The target is a CBS domain protein from an unclassified Rhodovulum.

Target sequence: MCRERPGATLREACHKLEECNVGALAVMEEGCLVGILSERDIIRRAICKGRPMDTTMVADVMTADPRTIDIDGTLSEAQTIMTEGHFRHLPVIENGEPVGILSFRDVPTEYRLMFERFNQYRESA

Starting binder, a nanobody numbered sequentially along its chain: QVQLQESGGGSVQPGGSLTLSCAASGYTINFHDMGWFRQAPGKENEGVAAISAFDGSTTYADSVKGRFTISRDNAKDTVYLRMNSLKPEDTAIYYCASILVLENLPEPRDYWGQGTQVTVSS

Folding the sequences together gives this model.
Amino acid sequence: MCRERPGATLREACHKLEECNVGALAVMEEGCLVGILSERDIIRRAICKGRPMDTTMVADVMTADPRTIDIDGTLSEAQTIMTEGHFRHLPVIENGEPVGILSFRDVPTEYRLMFERFNQYRESA
Amino acid sequence: QVQLQESGGGSVQPGGSLTLSCAASGYTINFHDMGWFRQAPGKENEGVAAISAFDGSTTYADSVKGRFTISRDNAKDTVYLRMNSLKPEDTAIYYCASILVLENLPEPRDYWGQGTQVTVSS
């Protein structure tokens, strides 16, 4: 799970997003999930606001204390949480631990992505 | 133990129908995109159908549109492929997939079945 600390700069967070090739980071402090920082957050809350990337901290831009969903939770529960809170991202908990961040997408996770995964699966068989 | 298992394959005459099932055990499919894929001997891999976790939207290969229907039953952790008007060209091993995309993971969490044979012969 790709993560960052709340005291990191946005520059450091951008490098983590690039290195992990992900669209969002879990913000962790002393083993606890304290926030989410997405590429969208950086654009909307920092770049568009003229905040310097080398001095602005992740904690200043992140979504703090996010609501979560259990991996065995229902789609209705997840949709309700995201709609009521106007969130695009929902941390997923499995066995009491954060395992990733769910994002509801407007377009199906691409038929192309699934096909690429199939080709990889068949090659490893 | 996490497992994804296909069933319902078999032999059928051209024009016949089959329904494939794919059941997950050890996890829920609630947030997973589900799909069916196939490979015939001597042919390239082919995507058949997919169904989104979020809104239930479906995508089909052109070769099966109007003949095949994908559906899901999250309460049973099962996805189905209803195949009508089967042709010899549909003969293949059919594989089920369960794919969970999480924003802060570089690759999706995915599970694959072992495959089930469908044979359409005259």

All structures and binding effects described here are computed predictions rather than laboratory measurements.

## Mutant 1: D33W and E107T

The binder's D33, in CDR1, hydrogen-bonds to target T109, and its E107, in CDR3, forms a salt bridge with target R117. The double mutant shows no change in predicted affinity, so the starting design remains the running best. W33 lies against target E110 and M114, while T107 finds no stable partner. Either the original polar contacts matter little or the new packing offsets their loss.

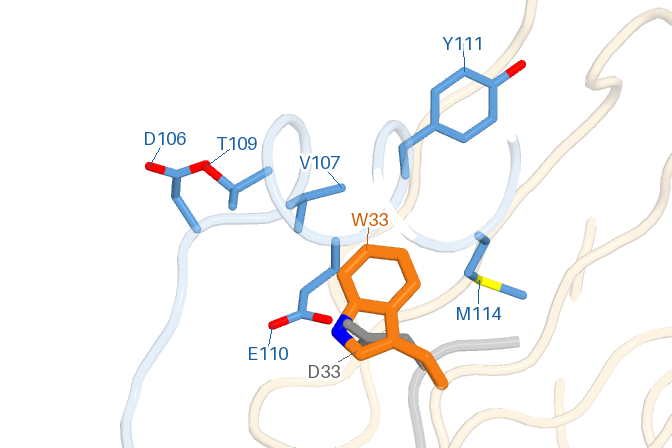
D33W near target T109, E110 and M114, with the old side chain gray, the new one orange and target residues blue. Each close-up shows one of several predicted models, with close polar atoms joined by dashes; the discussion ignores those that don't recur across predictions.

## Mutant 2: N104V and P106M

In CDR3, N104 rests against target M1, G100 and I101 and hydrogen-bonds to the backbone of C2 and I101. Binder P106 only grazes target C20. With these mutations, the modelled association deteriorates, and both are dropped. The mutant cannot be placed reliably. Valine lacks asparagine's hydrogen-bonding amide, a plausible cost, but methionine may contribute too.

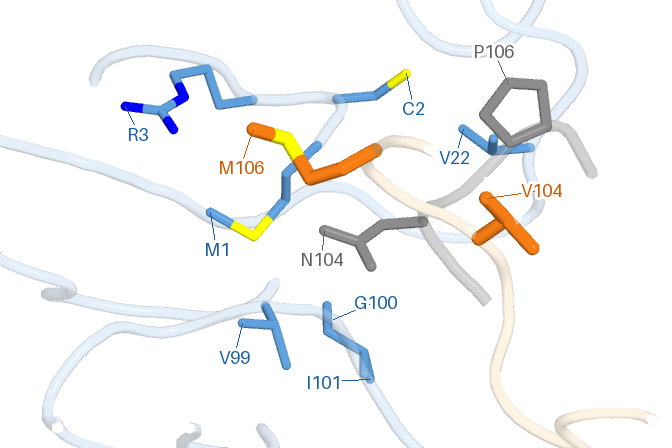
N104V and P106M laid onto the earlier design's pose, near target M1, C2 and I101.

## Mutant 3: P106V

The same lightly engaged proline now changes alone. Given P106V, the mutant is expected to surpass the running best, and it takes over that role. V106 nestles against target M1 and V99 and forms a backbone hydrogen bond with V99. Unlike proline, valine has a backbone NH to offer, which probably helps the loop pair with this target strand.

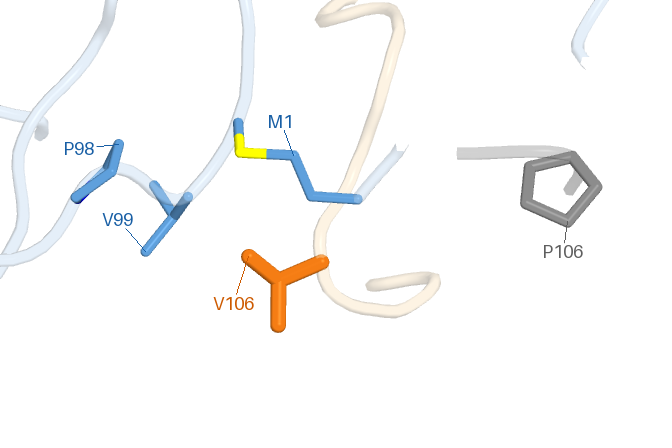
P106V beside target M1, P98 and V99, with the old binder laid onto the new pose.

## Mutant 4: V101T

V101, in CDR3, only brushes target R105. The mutation leaves predicted affinity about as it is and is not kept. Threonine makes the same glancing contact, suggesting that a hydroxyl in place of a methyl matters little at so loosely engaged a position.

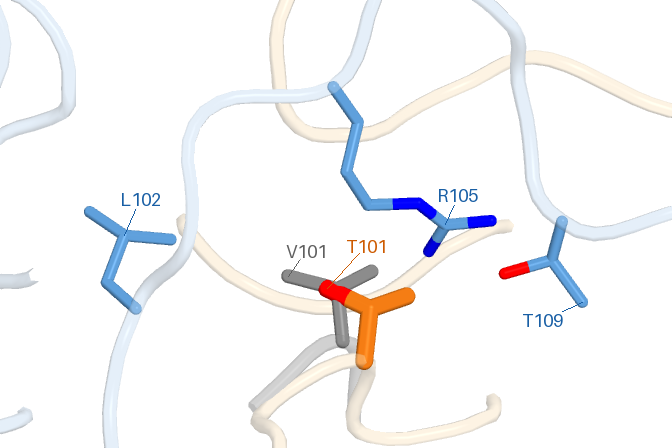
V101T near target L102, R105 and T109.

## Mutant 5: F31Y and D110Y

F31, in CDR1, sits in a largely hydrophobic target patch that includes I69, I71, L75 and L102. D110, in CDR3, pairs with target R117. The predicted outcome is a gain in binding, and both mutations are carried forward.

Y31 keeps much of the packing and adds a hydrogen bond to the backbone of target G73. Y110 lies against target Y121, while binder D33 takes over the salt bridge to R117. Either tyrosine could be responsible.

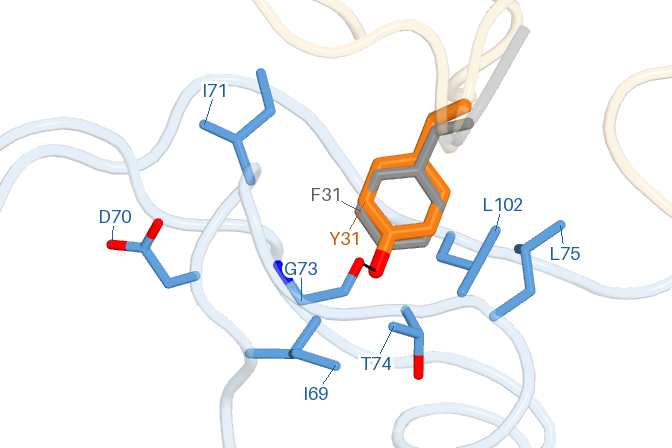
F31Y among target I71, G73, L75 and L102.

## Mutant 6: L102A

The binder's L102, in CDR3, fits against target V92, G100, I101 and L102. The mutant shows a loss in predicted affinity and is set aside. Alanine only skims target I101 and L102, so leucine's longer side chain probably supplies useful hydrophobic burial against these strands.

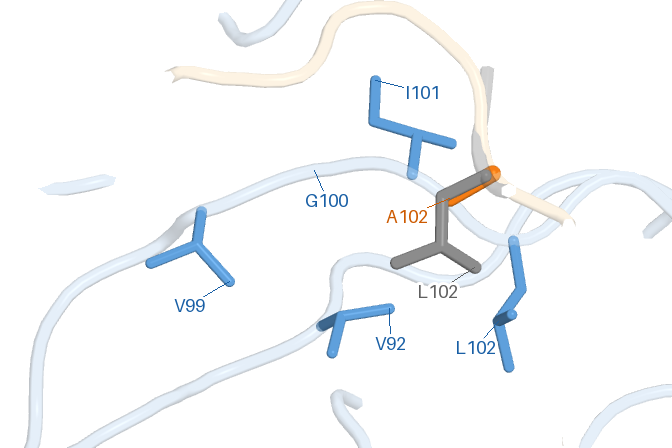
Binder mutation L102A facing target V92, I101 and L102.

## Mutant 7: E103Y and L105A

In CDR3, E103 touches target V22, hydrogen-bonds to S103 and the G23 backbone, and pairs backbone to backbone with I101. Binder L105 has a backbone hydrogen bond with target M1. With these mutations, the modelled association deteriorates sharply, and neither is kept.

Y103 retains the bonds to the target backbone and gains packing, but loses the S103 hydrogen bond. A105 gives up the bond to M1. These losses may matter, though the blame cannot be divided.

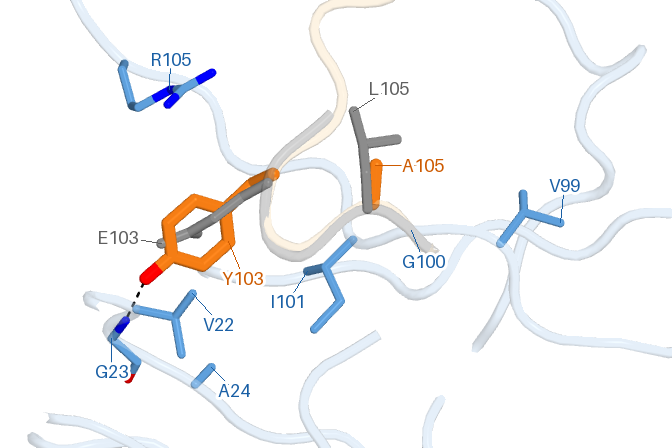
E103Y and L105A near target V22, G23, G100 and I101.

## Mutant 8: L105F

Binder L105, with its backbone bond to target M1, now changes alone. The mutant is expected to fall far short of the running best, so leucine stays. F105 preserves that bond, and although binder T28 loses its hold on target I71 and D72, the local contacts do not explain so large a drop.

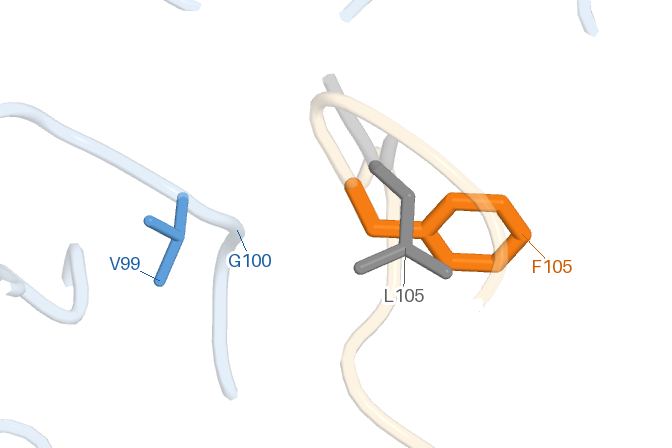
L105F near target V99 and G100.

## Mutant 9: Y110D

Binder Y110, which lies against target Y121, returns to aspartate while Y31 stays. The reversal greatly weakens predicted affinity and is discarded. D110 recovers its salt bridge with target R117, and binder D33 loses its own. This isolates the value of Y110 in this design, and suggests that aromatic packing on the target helix outweighs a charge pair here.

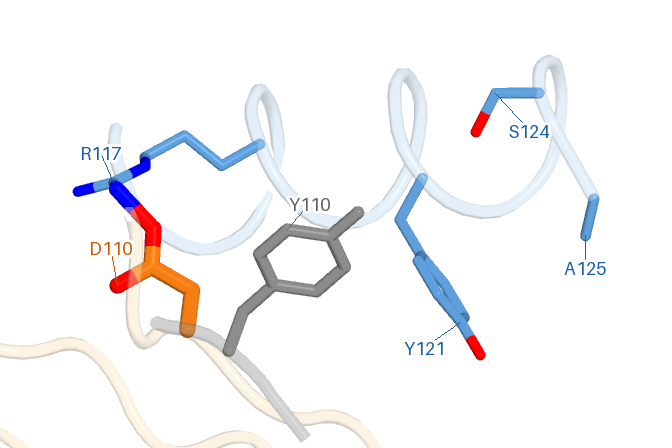
Y110D beside target R117 and Y121.

## Mutant 10: Y31L and I99W

Binder Y31 contacts target I71, L75 and L102 and bonds to the G73 backbone. I99, in CDR3, rests on target R117, F118 and Y121. The predicted outcome is a loss of binding, and the running best stands.

L31 loses the hydrogen bond and the contact with target L102. W99 meets target M114 and R117 but leaves the aromatic residues. A less filled patch at one site or excess bulk at the other could be the cause.

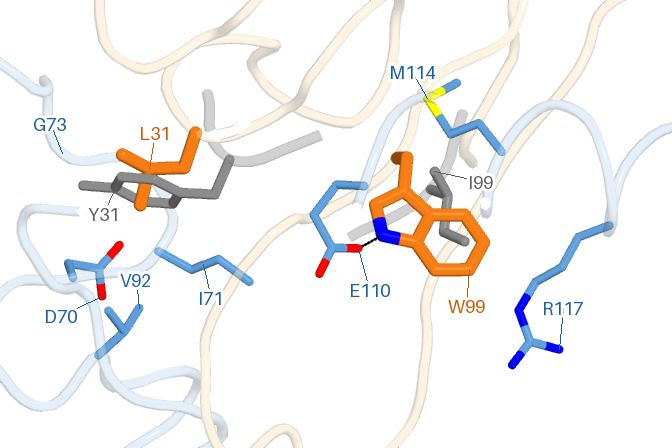
Y31L and I99W with target I71, G73, M114 and R117.

## Mutant 11: D33L and I99M

Binder D33 touches target M114 and F118 and pairs with R117, while binder I99 lies on target R117, F118 and Y121. The double mutant shows a gain in predicted affinity and becomes the running best.

The pose shifts. L33 now meets target E110, Y111 and M114, and M99 meets E110, L113 and M114. In the binder's framework, F37 gains contact with target M114, and Q39 bonds to target R122. Flexible nonpolar side chains probably suit the helix around M114, though neither mutation can be credited alone.

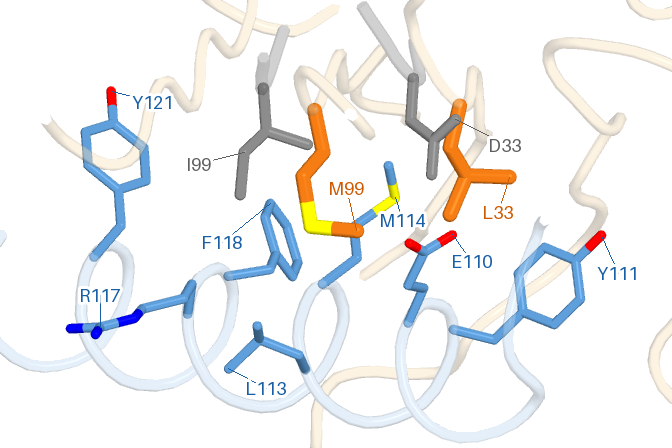
D33L and I99M along target E110, Y111, L113, M114 and R117.

## Mutant 12: L102I and N104T

Binder L102 lies against target V92 and G100 through L102. Binder N104 touches target M1, C2 and I101 and bonds to the backbone of C2 and A24. With these mutations, the modelled association deteriorates severely, and both are dropped. No trustworthy pose emerges. Both new side chains branch next to the backbone and may fit poorly, and threonine may not reach asparagine's partners.

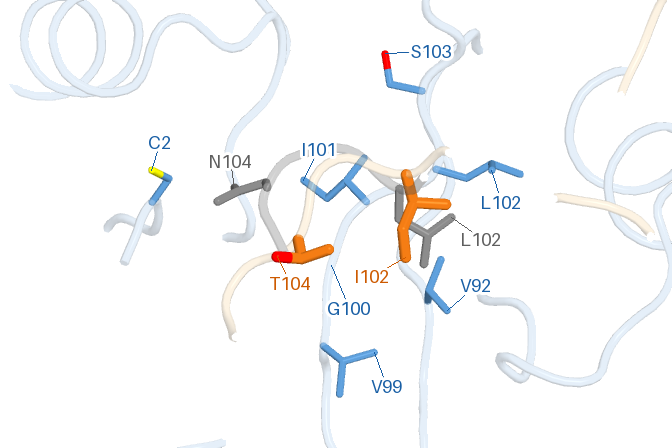
N104T and L102I near target C2, V92, G100 and I101.

## Mutant 13: Y31I and F54H

Binder Y31 occupies the patch around target I71 and L75. F54, in CDR2, contacts target L75, L102, F104, R105 and D106. The mutant is expected to fall far below the running best and is not kept. Its placement is too uncertain to read contacts from. Losing the tyrosine ring or putting polar histidine against a partly hydrophobic surface could each be costly.

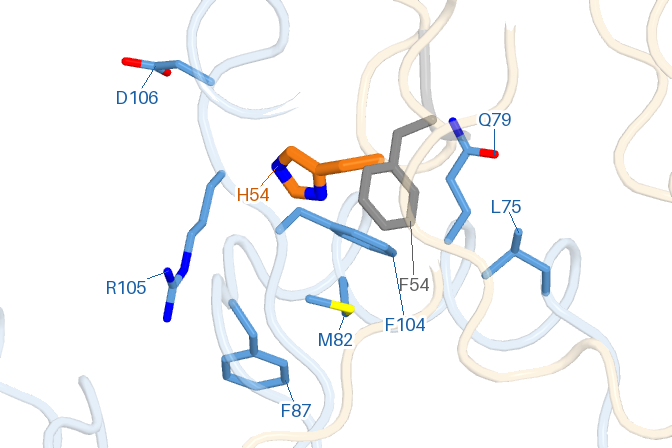
F54H near target L75, F104, R105 and D106.

## Mutant 14: Y31F and E103Q

Binder Y31 bonds to the backbone of target G73. In the current pose, binder E103 forms a salt bridge with target R105 and a backbone bond with I101. The pair of mutations weakens predicted affinity and is set aside. F31 still occupies the patch but lacks the G73 bond. Q103 keeps its backbone pairing and touches target S103, but forfeits the salt bridge. Either missing polar interaction could explain the decline.

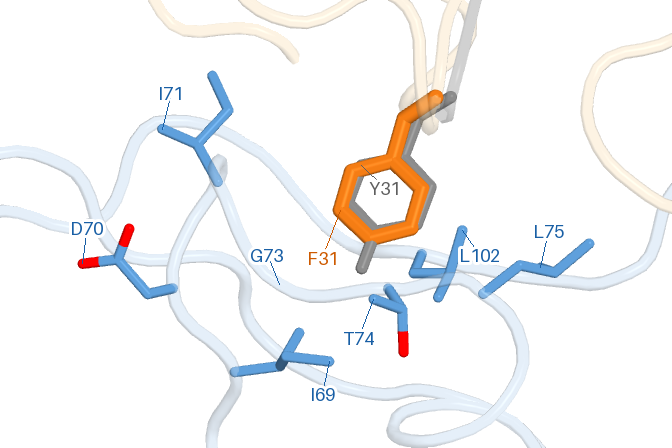
Y31F among target I69, I71, G73 and L102.

## Mutant 15: N30H and R109L

N30, in CDR1, hydrogen-bonds to the backbone of target D72 and G73. R109, in CDR3, pairs with target E94. The predicted outcome is a large loss of binding, and neither mutation is kept. The mutant has no dependable pose. Leucine cannot form the salt bridge, and histidine may not reproduce asparagine's geometry, but their effects are not separated.

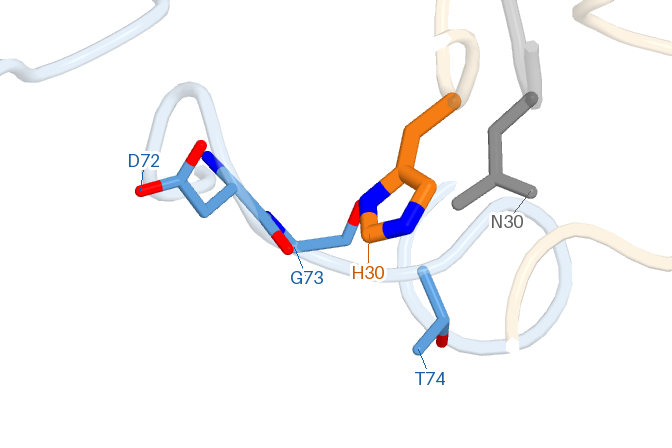
N30H beside target D72, G73 and T74.

## What the target wants from a binder

The best design overall is mutant 11, carrying F31Y, D33L, I99M, P106V and D110Y. It is predicted to bind far better than the starting design, with moderate confidence in the modelled interface.

Final sequence: QVQLQESGGGSVQPGGSLTLSCAASGYTINYHLMGWFRQAPGKENEGVAAISAFDGSTTYADSVKGRFTISRDNAKDTVYLRMNSLKPEDTAIYYCASMLVLENLVEPRYYWGQGTQVTVSS

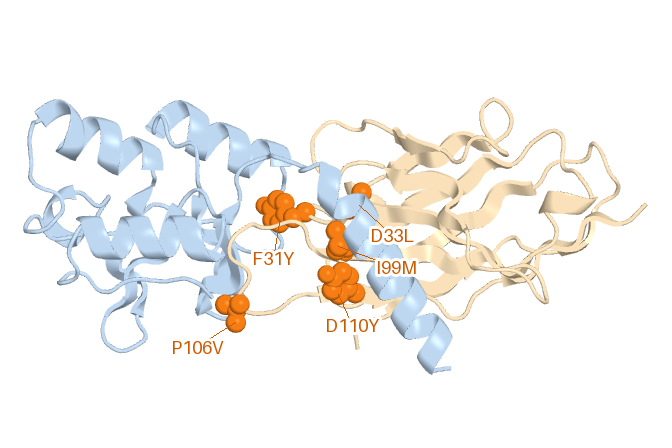
The final complex, with the target pale blue, the binder pale orange and side chains that differ from the start as orange spheres.

Against the target's strands and N-terminus, the predictions favor a CDR3 that combines backbone pairing with hydrophobic fit. Single mutations support leucine over alanine at binder position 102, leucine over phenylalanine at 105, and valine over proline at 106. Paired mutations suggest keeping binder E103, N104 and R109 for their polar contacts, while position 101 accepts valine or threonine.

Along the target helix from E110 to R122, the predictions favor mostly nonpolar packing: tyrosine at binder position 110 and the combination of L33 and M99, alongside framework residues F37, Y95 and W112. Around target G73 and L75, they favor aromatic binder residues Y31 and F54, with N30 bonding to the target backbone, although this evidence comes only from paired mutations.

The predictions argue against shrinking binder L102, giving up the side-chain amide of binder N104 in the combinations tried, or trading the binder's Y110 packing for a salt bridge.